This notebook follows an antibody Fv against the large ribosomal subunit protein uL24 from Planctomycetota.

Target sequence: MKLRREDMVVVLSGNFRGQGPAKIVSINRDSKRAIVEGINSALKHVKRGHPKSPQGGRVTIPVAIDVSNLALHCPSCNRGVRVKSHVVDGAKRRVCSRCQKSL

Starting antibody, with its heavy chain (HC) and light chain (LC) each numbered sequentially: VH: EVKLVESGGGLVQPGGSLRLSCATSGFTFSDYIMAWVRQPPGKALEWLAFIRGEEFGSTTDYSASVKGRFTISRDNSQSILYLQMNTLRAEDSATYYCARDYDGYWALAYWGQGTLVTVSA VL: QVLMTQTPLSLPVSLGDQASISCRSSQSFFYVSGNYYVEWYLQKPGQSPKLLIYKNSNRASGVPDRFSGSGSGTDFTLKISRVEAEDLGVYYCFQSYTRLPTFGGGTKLEIK

The two are predicted to dock like this:
């Protein structure tokens, strides 16, 4: 299943497991990783004078998440779900495999 | 042409039971979410139940007002939707509509003409 | 249960007027793939309901472009740019976002 920018997702595994639903901000299709709004922060220690934090210390940076750890959120099931793909009028349509809601 | 035709409405005493039918044609019935919606005379529409297509296990959901008393079901071989109504009350008096979802949007694009149920002593 | 509160309950208009009908949900909806799961229906006297708008802003087949839906979060609006006689009846909003969808209480559009 191909996730898109603006999709609402939940994190199924990894360091951020259980987080969401939250919006995909960007997807890198070569690395198969995504930035998810509000989930993708981590603390990183940087030295004083660092371009991103001149005072140094711990900063919050965006962390891309492997798309294999993400599932599309279904609002009616209130959980991450698998989808089925339907082609209608030449366009693919994603449907929740549990409740048949178009996502 | 999509057609939905409800039947089985009538007069029933409180505590009684009634089964509504919705005969369908013009689409592959087993593929679609089907719904029952009611409207008491002079009042607002009330969604009652959904039933999913066969590929999705024909799973169901009910409004709190009817859960435990009403059962939505489908006969995919005959293309008929049912509503079994038990333990009927005066507040269940309404016109009952069957409706078909618009391809997973949960947007009811096709409606029957309705069938009237009157619950009175 | 998500409550959908419609205002006004009655909206008297003259033909040719712009009409605006509001629907407020008791729960904020998430933006899902560019769509809010809010629908609008018109029920003319003695008829079954007819779908006008699905996913907040998409007109159903055969619905004139004088009808438009908009809104976000908790506040949703149906607008009719120039009311015609065939537009009279009761309008219902509907949330299909949650597992248990709900209709609003209705807004009667009628002649002054």
């Amino acid at each position: 299943m191909k996730l898109r920018r603006e999709d609402m997702v939940v994190v199924l595994s990894g360091n951020f497991r259980g987080q969401g639903p939250a919006k995909i901000v960007s997807i890198n299709r070569d690395s198969k990783r995504a930035i998810v709004e509000g989930i993708n922060s981590a603390l990183k220690h940087v030295k004083r004078g660092h371009p991103k934090s001149p005072q140094g210390g711990r900063v919050t940076i965006p962390v891309a998440i492997d798309v294999s750890n993400l599932a599309l959120h279904c609002p009616s099931c209130n959980r991450g779900v698998r989808v089925k793909s339907h082609v209608v009028d030449g366009a693919k349509r994603r449907v929740c495999s549990r409740c048949q809601k178009s996502l | 042409e999509v057609k939905l035709v409800e039947s089985g409405g009538g007069l029933v005493q409180p505590g009684g039971s009634l089964r509504l039918s919705c005969a369908t044609s013009g689409f592959t019935f087993s593929d679609y979410i089907m719904a029952w919606v009611r409207q008491p005379p002079g009042k607002a529409l009330e969604w009652l139940a959904f039933i999913r297509g066969e590929e999705f296990g024909s799973t169901t959901d009910y409004s709190a007002s009817v859960k435990g008393r009403f059962t939505i079901s489908r006969d995919n071989s005959q293309s008929i939707l049912y509503l079994q109504m038990n333990t009927l009350r005066a507040e269940d008096s309404a016109t009952y509509y069957c409706a078909r979802d618009y391809d997973g949007y949960w947007a009811l694009a096709y409606w029957g003409q309705g069938t009237l149920v009157t619950v009175s002593a | 249960q998500v409550l959908m509160t419609q205002t006004p309950l009655s909206l008297p208009v003259s033909l040719g007027d712009q009409a605006s009908i509001s629907c407020r949900s008791s729960q904020s909806f998430f933006y899902v793939s560019g769509n809010y799961y809010v629908e609008w229906y018109l029920q003319k006297p003695g008829q079954s309901p007819k779908l006008l708008i699905y996913k907040n802003s998409n007109r159903a087949s055969g619905v004139p472009d004088r009808f438009s839906g908009s809104g976000s979060g908790t506040d949703f609006t149906l607008k009719i740019s120039r009311v015609e006689a065939e537009d009279l009846g009761v309008y219902y909003c509907f949330q299909s976002y949650t597992r248990l969808p709900t209709f609003g209480g209705g807004t009667k559009l009628e002649i002054k």

Every structure and outcome below was computed with a structure prediction model, and none has been confirmed by experiment.

Relative to the running best, here the starting antibody, LC Arg99Asn was predicted to leave the association with the target essentially unaltered. Residue 99 sits in CDR-L3, where the arginine packed against target Ser76. The shorter, uncharged asparagine packed there too. The arginine's charge had no acidic partner at this spot, which probably explains why losing it cost so little. The swap was not carried forward.

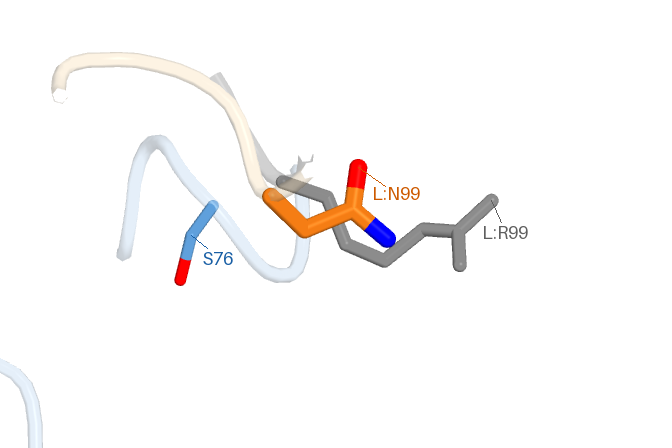
Close-up of LC Arg99Asn, with the old side chain in gray, the new one in orange and target Ser76 in blue. In every panel, a dashed line is a polar contact in that particular model; the text goes by what most predictions agree on, which may be fewer bonds.

With HC Asp103Thr made, recognition of the target was predicted to continue about as before. In CDR-H3, Asp103 packed on target Val88 and formed a salt bridge with target Arg93. Thr103 kept the packing but, having no charge, lost the salt bridge. That ion pair probably added little here, perhaps because HC Tyr105 also engaged Arg93. The running best stayed as it was.

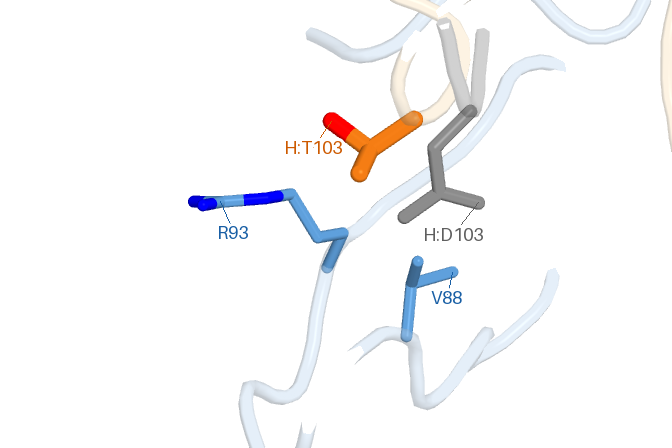
Close-up of HC Asp103Thr beside target Val88 and Arg93.

Summed up in a word, HC Asp31Leu was neutral, by prediction. Asp31, in CDR-H1, held target Gln100 through a hydrogen bond from its own backbone, and Leu31 kept that bond. The leucine also packed on target Val88, as did neighboring HC Tyr32, while HC Glu55 lost its packing on target Lys84. Because the original contact came from the backbone, the side chain was probably free to change. The swap was set aside.

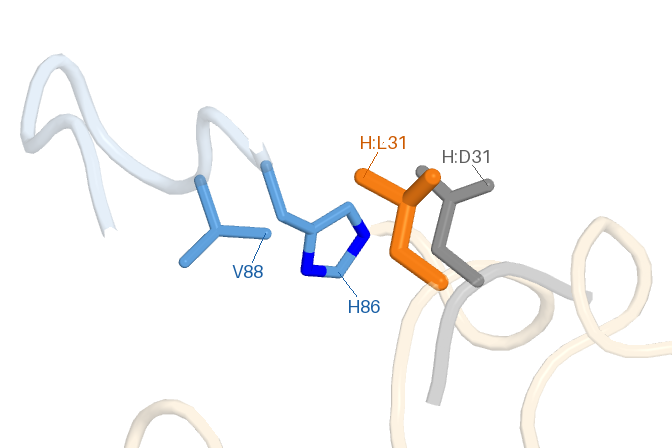
Close-up of HC Asp31Leu beside target His86 and Val88.

Relative to the running best, HC Gly104Arg was predicted to leave the association with the target much the same. Gly104, in CDR-H3, paired backbone to backbone with target Ser102. Arg104 preserved that pairing and packed on target Val95 and Ser102, while HC Trp106 gained a hydrogen bond to the backbone of Gln100. The site evidently had room for a long side chain, but the extra contacts brought no predicted gain. Glycine stayed.

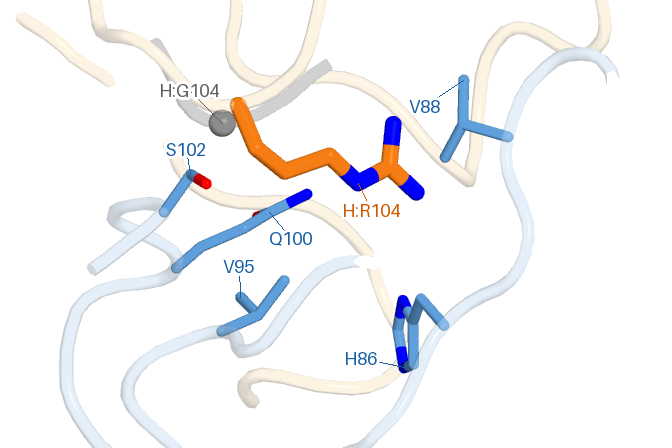
Close-up of HC Gly104Arg beside target His86, Val88, Val95, Gln100 and Ser102.

With HC Gly104Asp + LC Ser96Asp made, recognition of the target was predicted to deteriorate badly. Asp104 kept the backbone pairing with target Ser102 and added hydrogen bonds to target His86 and Gln100. In CDR-L3, Asp96 kept the backbone hydrogen bond that Ser96 had made to target Lys101. HC Glu55 lost its packing on target Lys84, but that seems too small a change to account for so large a drop. The contacts don't explain it, and the pair doesn't show which swap was at fault. Neither was kept.

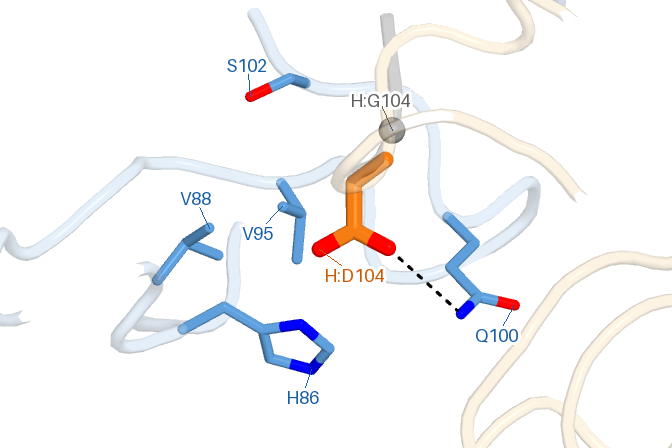
Close-up of HC Gly104Asp beside target His86, Val88, Val95, Gln100 and Ser102.

Summed up in a word, HC Ile33Phe + LC Tyr97Trp was worse, and by a wide margin in the prediction. Ile33, in CDR-H1, had packed on target Gln100, and Tyr97, in CDR-L3, on target Pro75. For the mutant, the model could not place either new side chain reliably, so there were no contacts to interpret. Both swaps added bulk, which may have disturbed the fit, but the two effects can't be separated. The running best was unchanged.

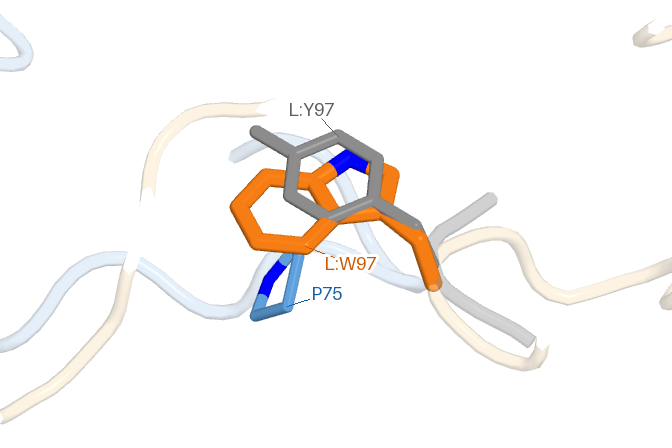
Close-up of LC Tyr97Trp beside target Pro75.

Relative to the running best, LC Tyr97Gln was predicted to leave the association with the target roughly unaltered. Gln97 gave up the tyrosine's packing on target Pro75 and instead paired backbone to backbone with target Ser76. LC Tyr37 also let go of Pro75, but LC Val32 now packed there, and LC Phe30 reached target His73. These exchanges probably balanced out, so an aromatic ring at 97 did not look essential. Tyrosine was retained.

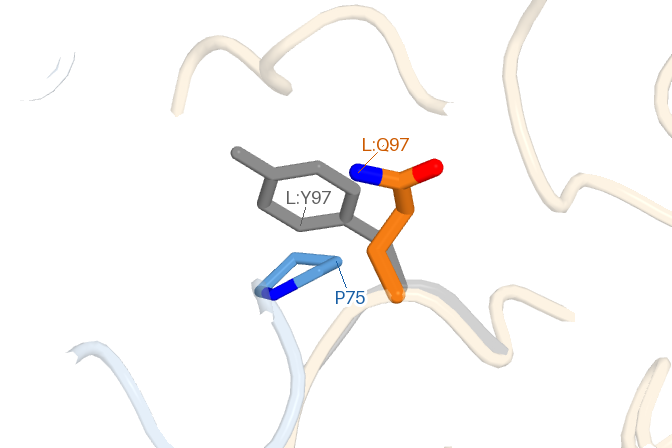
Close-up of LC Tyr97Gln beside target Pro75.

With HC Phe56Leu + HC Gly104Leu made, recognition of the target was predicted to deteriorate sharply. Phe56, in CDR-H2, had packed on target Lys84, Val95, Ser97 and Gln100, whereas Leu56 touched only Gln100. Leu104 kept the pairing with target Ser102 and packed on His86, Val95 and Ser102. The backbone hydrogen bond from HC Asp31 to Gln100 disappeared. Leucine has no aromatic ring to cover what phenylalanine covered, a likely part of the loss, though the pair leaves the blame shared. Both swaps were dropped.

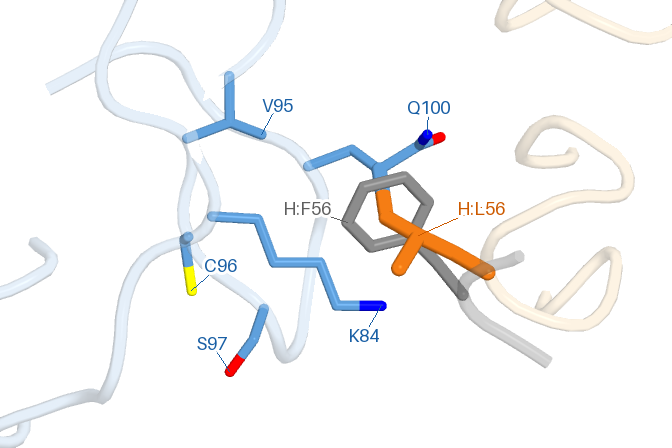
Close-up of HC Phe56Leu beside target Lys84, Val95, Cys96, Ser97 and Gln100.

Summed up in a word, HC Ile33Tyr + LC Arg99Leu was worse, according to the prediction. Tyr33 packed on target His86 and Gln100, and its side chain bonded to the backbone of Gln100. Around it, however, the backbone hydrogen bonds from HC Asp31 and HC Gly53 to Gln100 were lost, as was the packing of HC Arg52 on target Cys99. Leu99 only grazed target Ser76 and Cys99. The larger, polar tyrosine probably displaced its neighbors, but the leucine may have contributed. The running best stood.

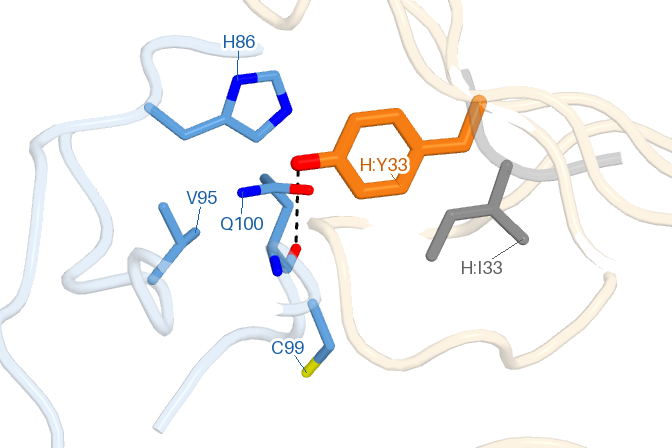
Close-up of HC Ile33Tyr beside target His86, Val95, Cys99 and Gln100.

Relative to the running best, HC Ile33Tyr + HC Gly104Arg was predicted to weaken the association with the target severely. Neither new side chain could be placed with confidence, so the contacts offered no explanation. Arg104 had been tolerated alone in this same background, which points to Tyr33 or to the combination of two large side chains. Neither swap was carried forward.

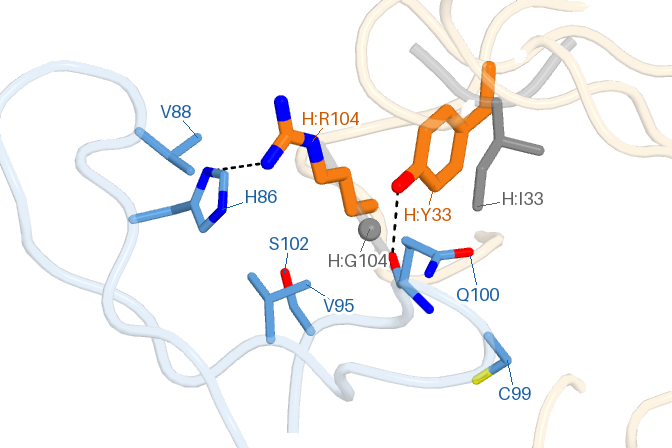
Close-up of HC Ile33Tyr and HC Gly104Arg beside target His86, Val88, Val95, Cys99, Gln100 and Ser102.

With HC Tyr105Phe + LC Tyr31Ile made, recognition of the target was predicted to improve. Phe105, in CDR-H3, kept the packing on target Arg93 and Ser102 but gave up the tyrosine's hydrogen bond to Arg93. In CDR-L1, residue 31 made only slight contact with the target before and after. Nearby, LC Val32 now packed on target Pro75 and Leu103, while LC Tyr37 left Pro75. The less polar pair may have favored this nonpolar packing, but the credit can't be divided. Both swaps entered the new running best.

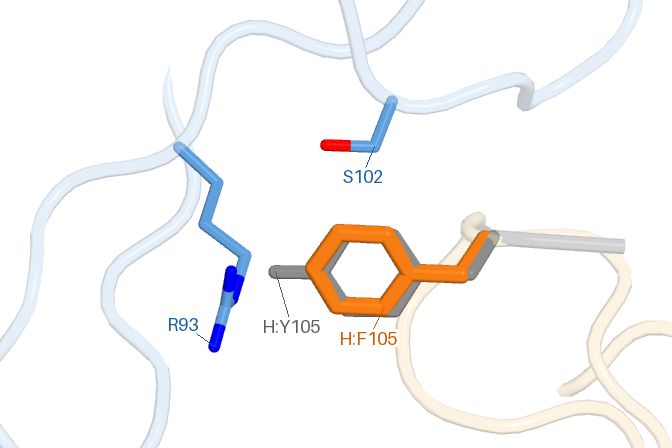
Close-up of HC Tyr105Phe beside target Arg93 and Ser102.

Summed up in a word, LC Arg99Lys was neutral, by prediction. Lys99 packed on target Ser76 just as the arginine had. Both are long and positively charged, so the similar result was probably to be expected. Arginine was retained.

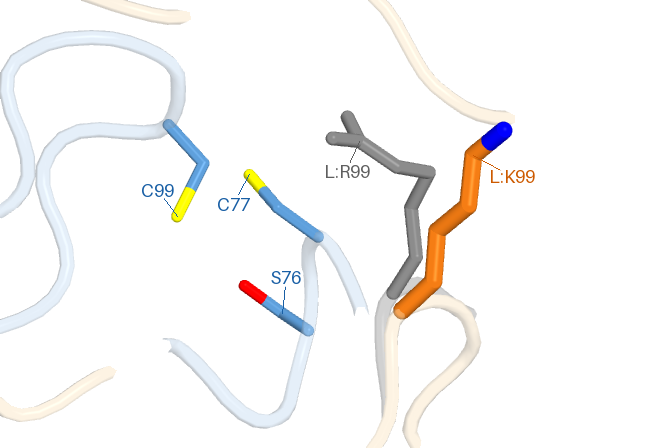
Close-up of LC Arg99Lys beside target Ser76, Cys77 and Cys99.

Relative to the running best, LC Ser96Glu was predicted to weaken the association with the target. Glu96 kept the backbone hydrogen bond to target Lys101 and added a salt bridge to the same lysine. LC Ser33 also gained hydrogen bonds to target Arg94 and to the backbone of Leu103. Against this stood only the loss of LC Val32's packing on target Pro75. The opposite charges looked suited to each other, so the contacts don't account for the decline. Serine stayed.

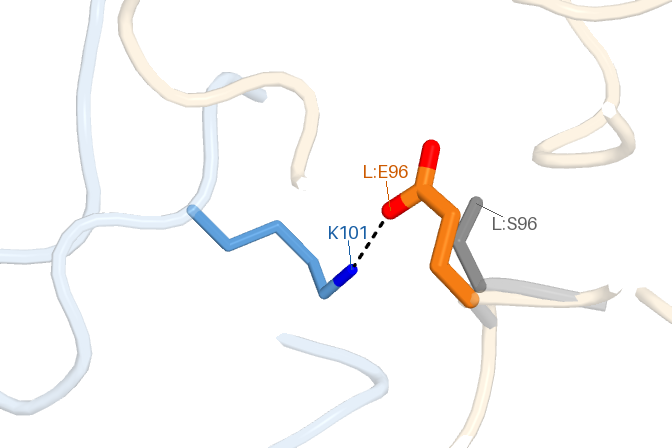
Close-up of LC Ser96Glu beside target Lys101.

With HC Phe56Tyr made, recognition of the target was predicted to continue nearly unaltered. Tyr56 held the same packing as Phe56 in the running best, on target Lys84, His86, Val95, Ser97 and Gln100, and added a hydrogen bond to His86. HC Asp103 lost its packing on target Arg93. Keeping the aromatic ring probably preserved the fit, while the added hydroxyl brought no clear benefit. Phenylalanine was retained.

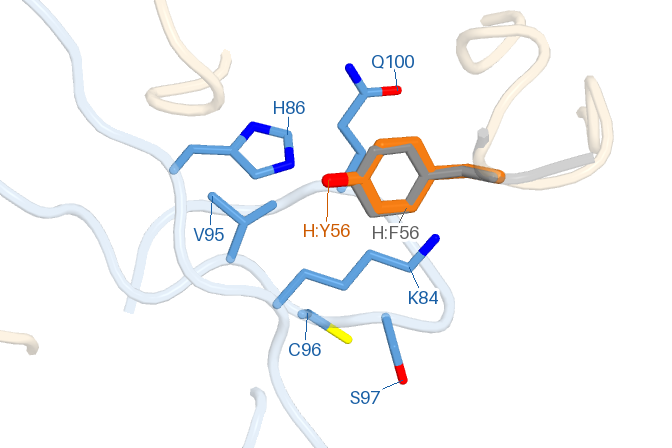
Close-up of HC Phe56Tyr beside target Lys84, His86, Val95, Cys96, Ser97 and Gln100.

Summed up in a word, HC Gly104Asn was better, by prediction. Asn104 kept the backbone pairing with target Ser102, formed hydrogen bonds to target His86 and Gln100, and packed on Val95 and Gln100. HC Tyr32 gained a hydrogen bond to the backbone of target Val88, and both it and HC Tyr102 packed on target Asp89, although HC Asp103 lost its packing on Val88. A compact polar side chain probably suited the polar groups of His86 and Gln100. As a single swap, it took the credit alone and joined the running best.

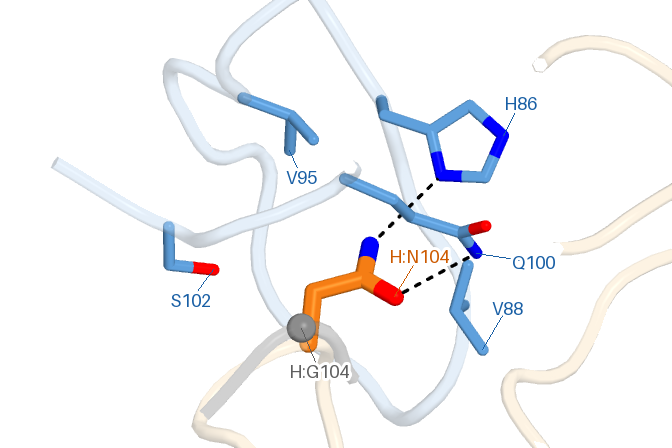
Close-up of HC Gly104Asn beside target His86, Val88, Val95, Gln100 and Ser102.

Relative to the running best, HC Asn104Asp was predicted to leave the association with the target about the same. Asp104 reproduced every contact of Asn104, while HC Glu55 lost its hydrogen bond to target His86. The two side chains are close in size and both polar, which probably made them interchangeable here. Asparagine stayed.

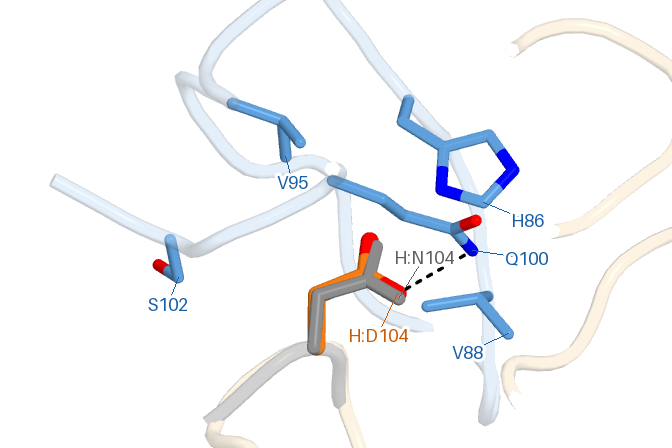
Close-up of HC Asn104Asp beside target His86, Val88, Val95, Gln100 and Ser102.

With HC Phe56Met + LC Ile31Val made, recognition of the target was predicted to deteriorate greatly. Met56 packed only on target Ser97 and Gln100, losing Lys84, His86 and Val95. HC Tyr32 lost its contacts with target Val88 and its hydrogen bond to Asp89. LC residue 31 went from a slight touch to no steady contact. The missing aromatic ring at 56 is the likelier cause, though the pair doesn't prove it. Neither swap was kept.

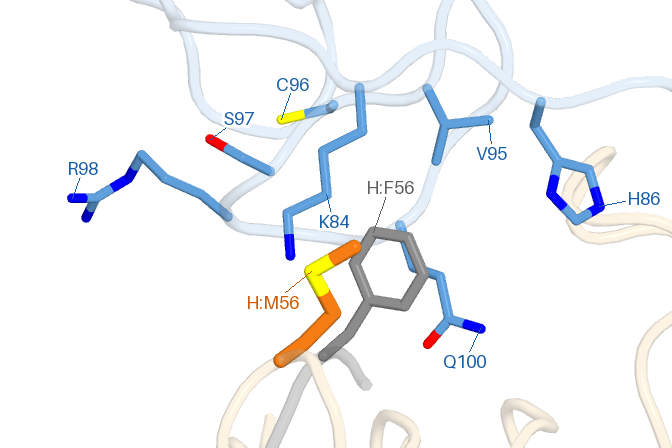
Close-up of HC Phe56Met beside target Lys84, His86, Val95, Cys96, Ser97, Arg98 and Gln100.

Summed up in a word, LC Tyr37Gly was worse, by prediction. In CDR-L1, the Tyr37 side chain had packed on target Lys101 and bonded to the backbone of Ser102. Glycine, with no side chain, made no steady contact, and LC Val32 also lost its packing on Pro75 and Leu103. The loss of the tyrosine's own contacts probably drove the decline. Tyrosine was retained.

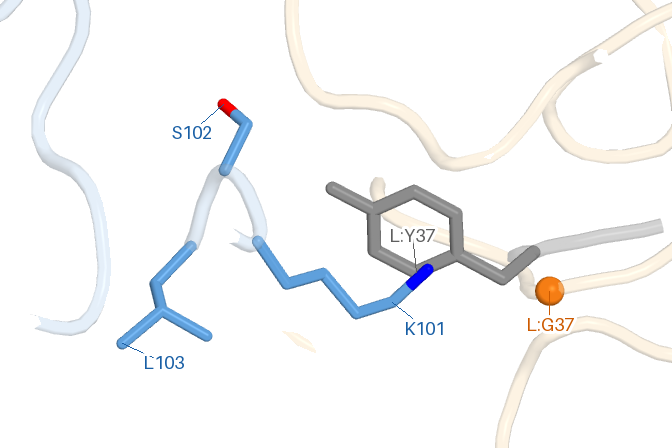
Close-up of LC Tyr37Gly beside target Lys101, Ser102 and Leu103.

The overall best was therefore the mutant carrying HC Gly104Asn, HC Tyr105Phe and LC Tyr31Ile, predicted to bind better than the starting antibody: VH: EVKLVESGGGLVQPGGSLRLSCATSGFTFSDYIMAWVRQPPGKALEWLAFIRGEEFGSTTDYSASVKGRFTISRDNSQSILYLQMNTLRAEDSATYYCARDYDNFWALAYWGQGTLVTVSA VL: QVLMTQTPLSLPVSLGDQASISCRSSQSFFIVSGNYYVEWYLQKPGQSPKLLIYKNSNRASGVPDRFSGSGSGTDFTLKISRVEAEDLGVYYCFQSYTRLPTFGGGTKLEIK

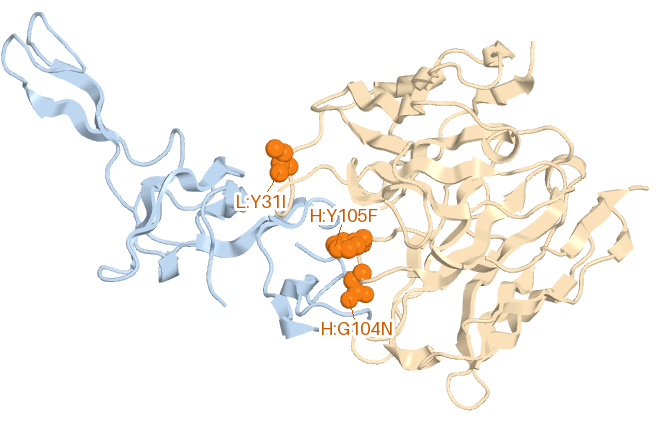
The whole final complex, with the target in pale blue, the binder in pale orange and the side chains that differ from the start as orange spheres.

Taken together, the predictions favored an aromatic side chain at HC 56, lying over target Lys84, His86, Val95, Ser97 and Gln100. Phenylalanine and tyrosine served equally, while leucine and methionine appeared only in pairs that fell sharply. At HC 104 they favored a small polar side chain that reached His86 and Gln100 while the backbone held Ser102. Asparagine improved on glycine, aspartate matched asparagine, and arginine merely equaled glycine. LC 37 needed its tyrosine, or at least more than glycine, to hold Lys101 and Ser102.

HC 33 was best left as isoleucine, since every mutant with an aromatic there declined, though always alongside a second swap. Acidic residues at LC 96 were best avoided: glutamate alone was worse, and aspartate was part of a failed pair, despite the nearby lysine. HC 105 accepted phenylalanine against Arg93 and Ser102, but only in combination with LC Tyr31Ile. HC 31, HC 103, LC 97 and LC 99 tolerated the single swaps tried, which makes them places to adjust other properties rather than to seek affinity.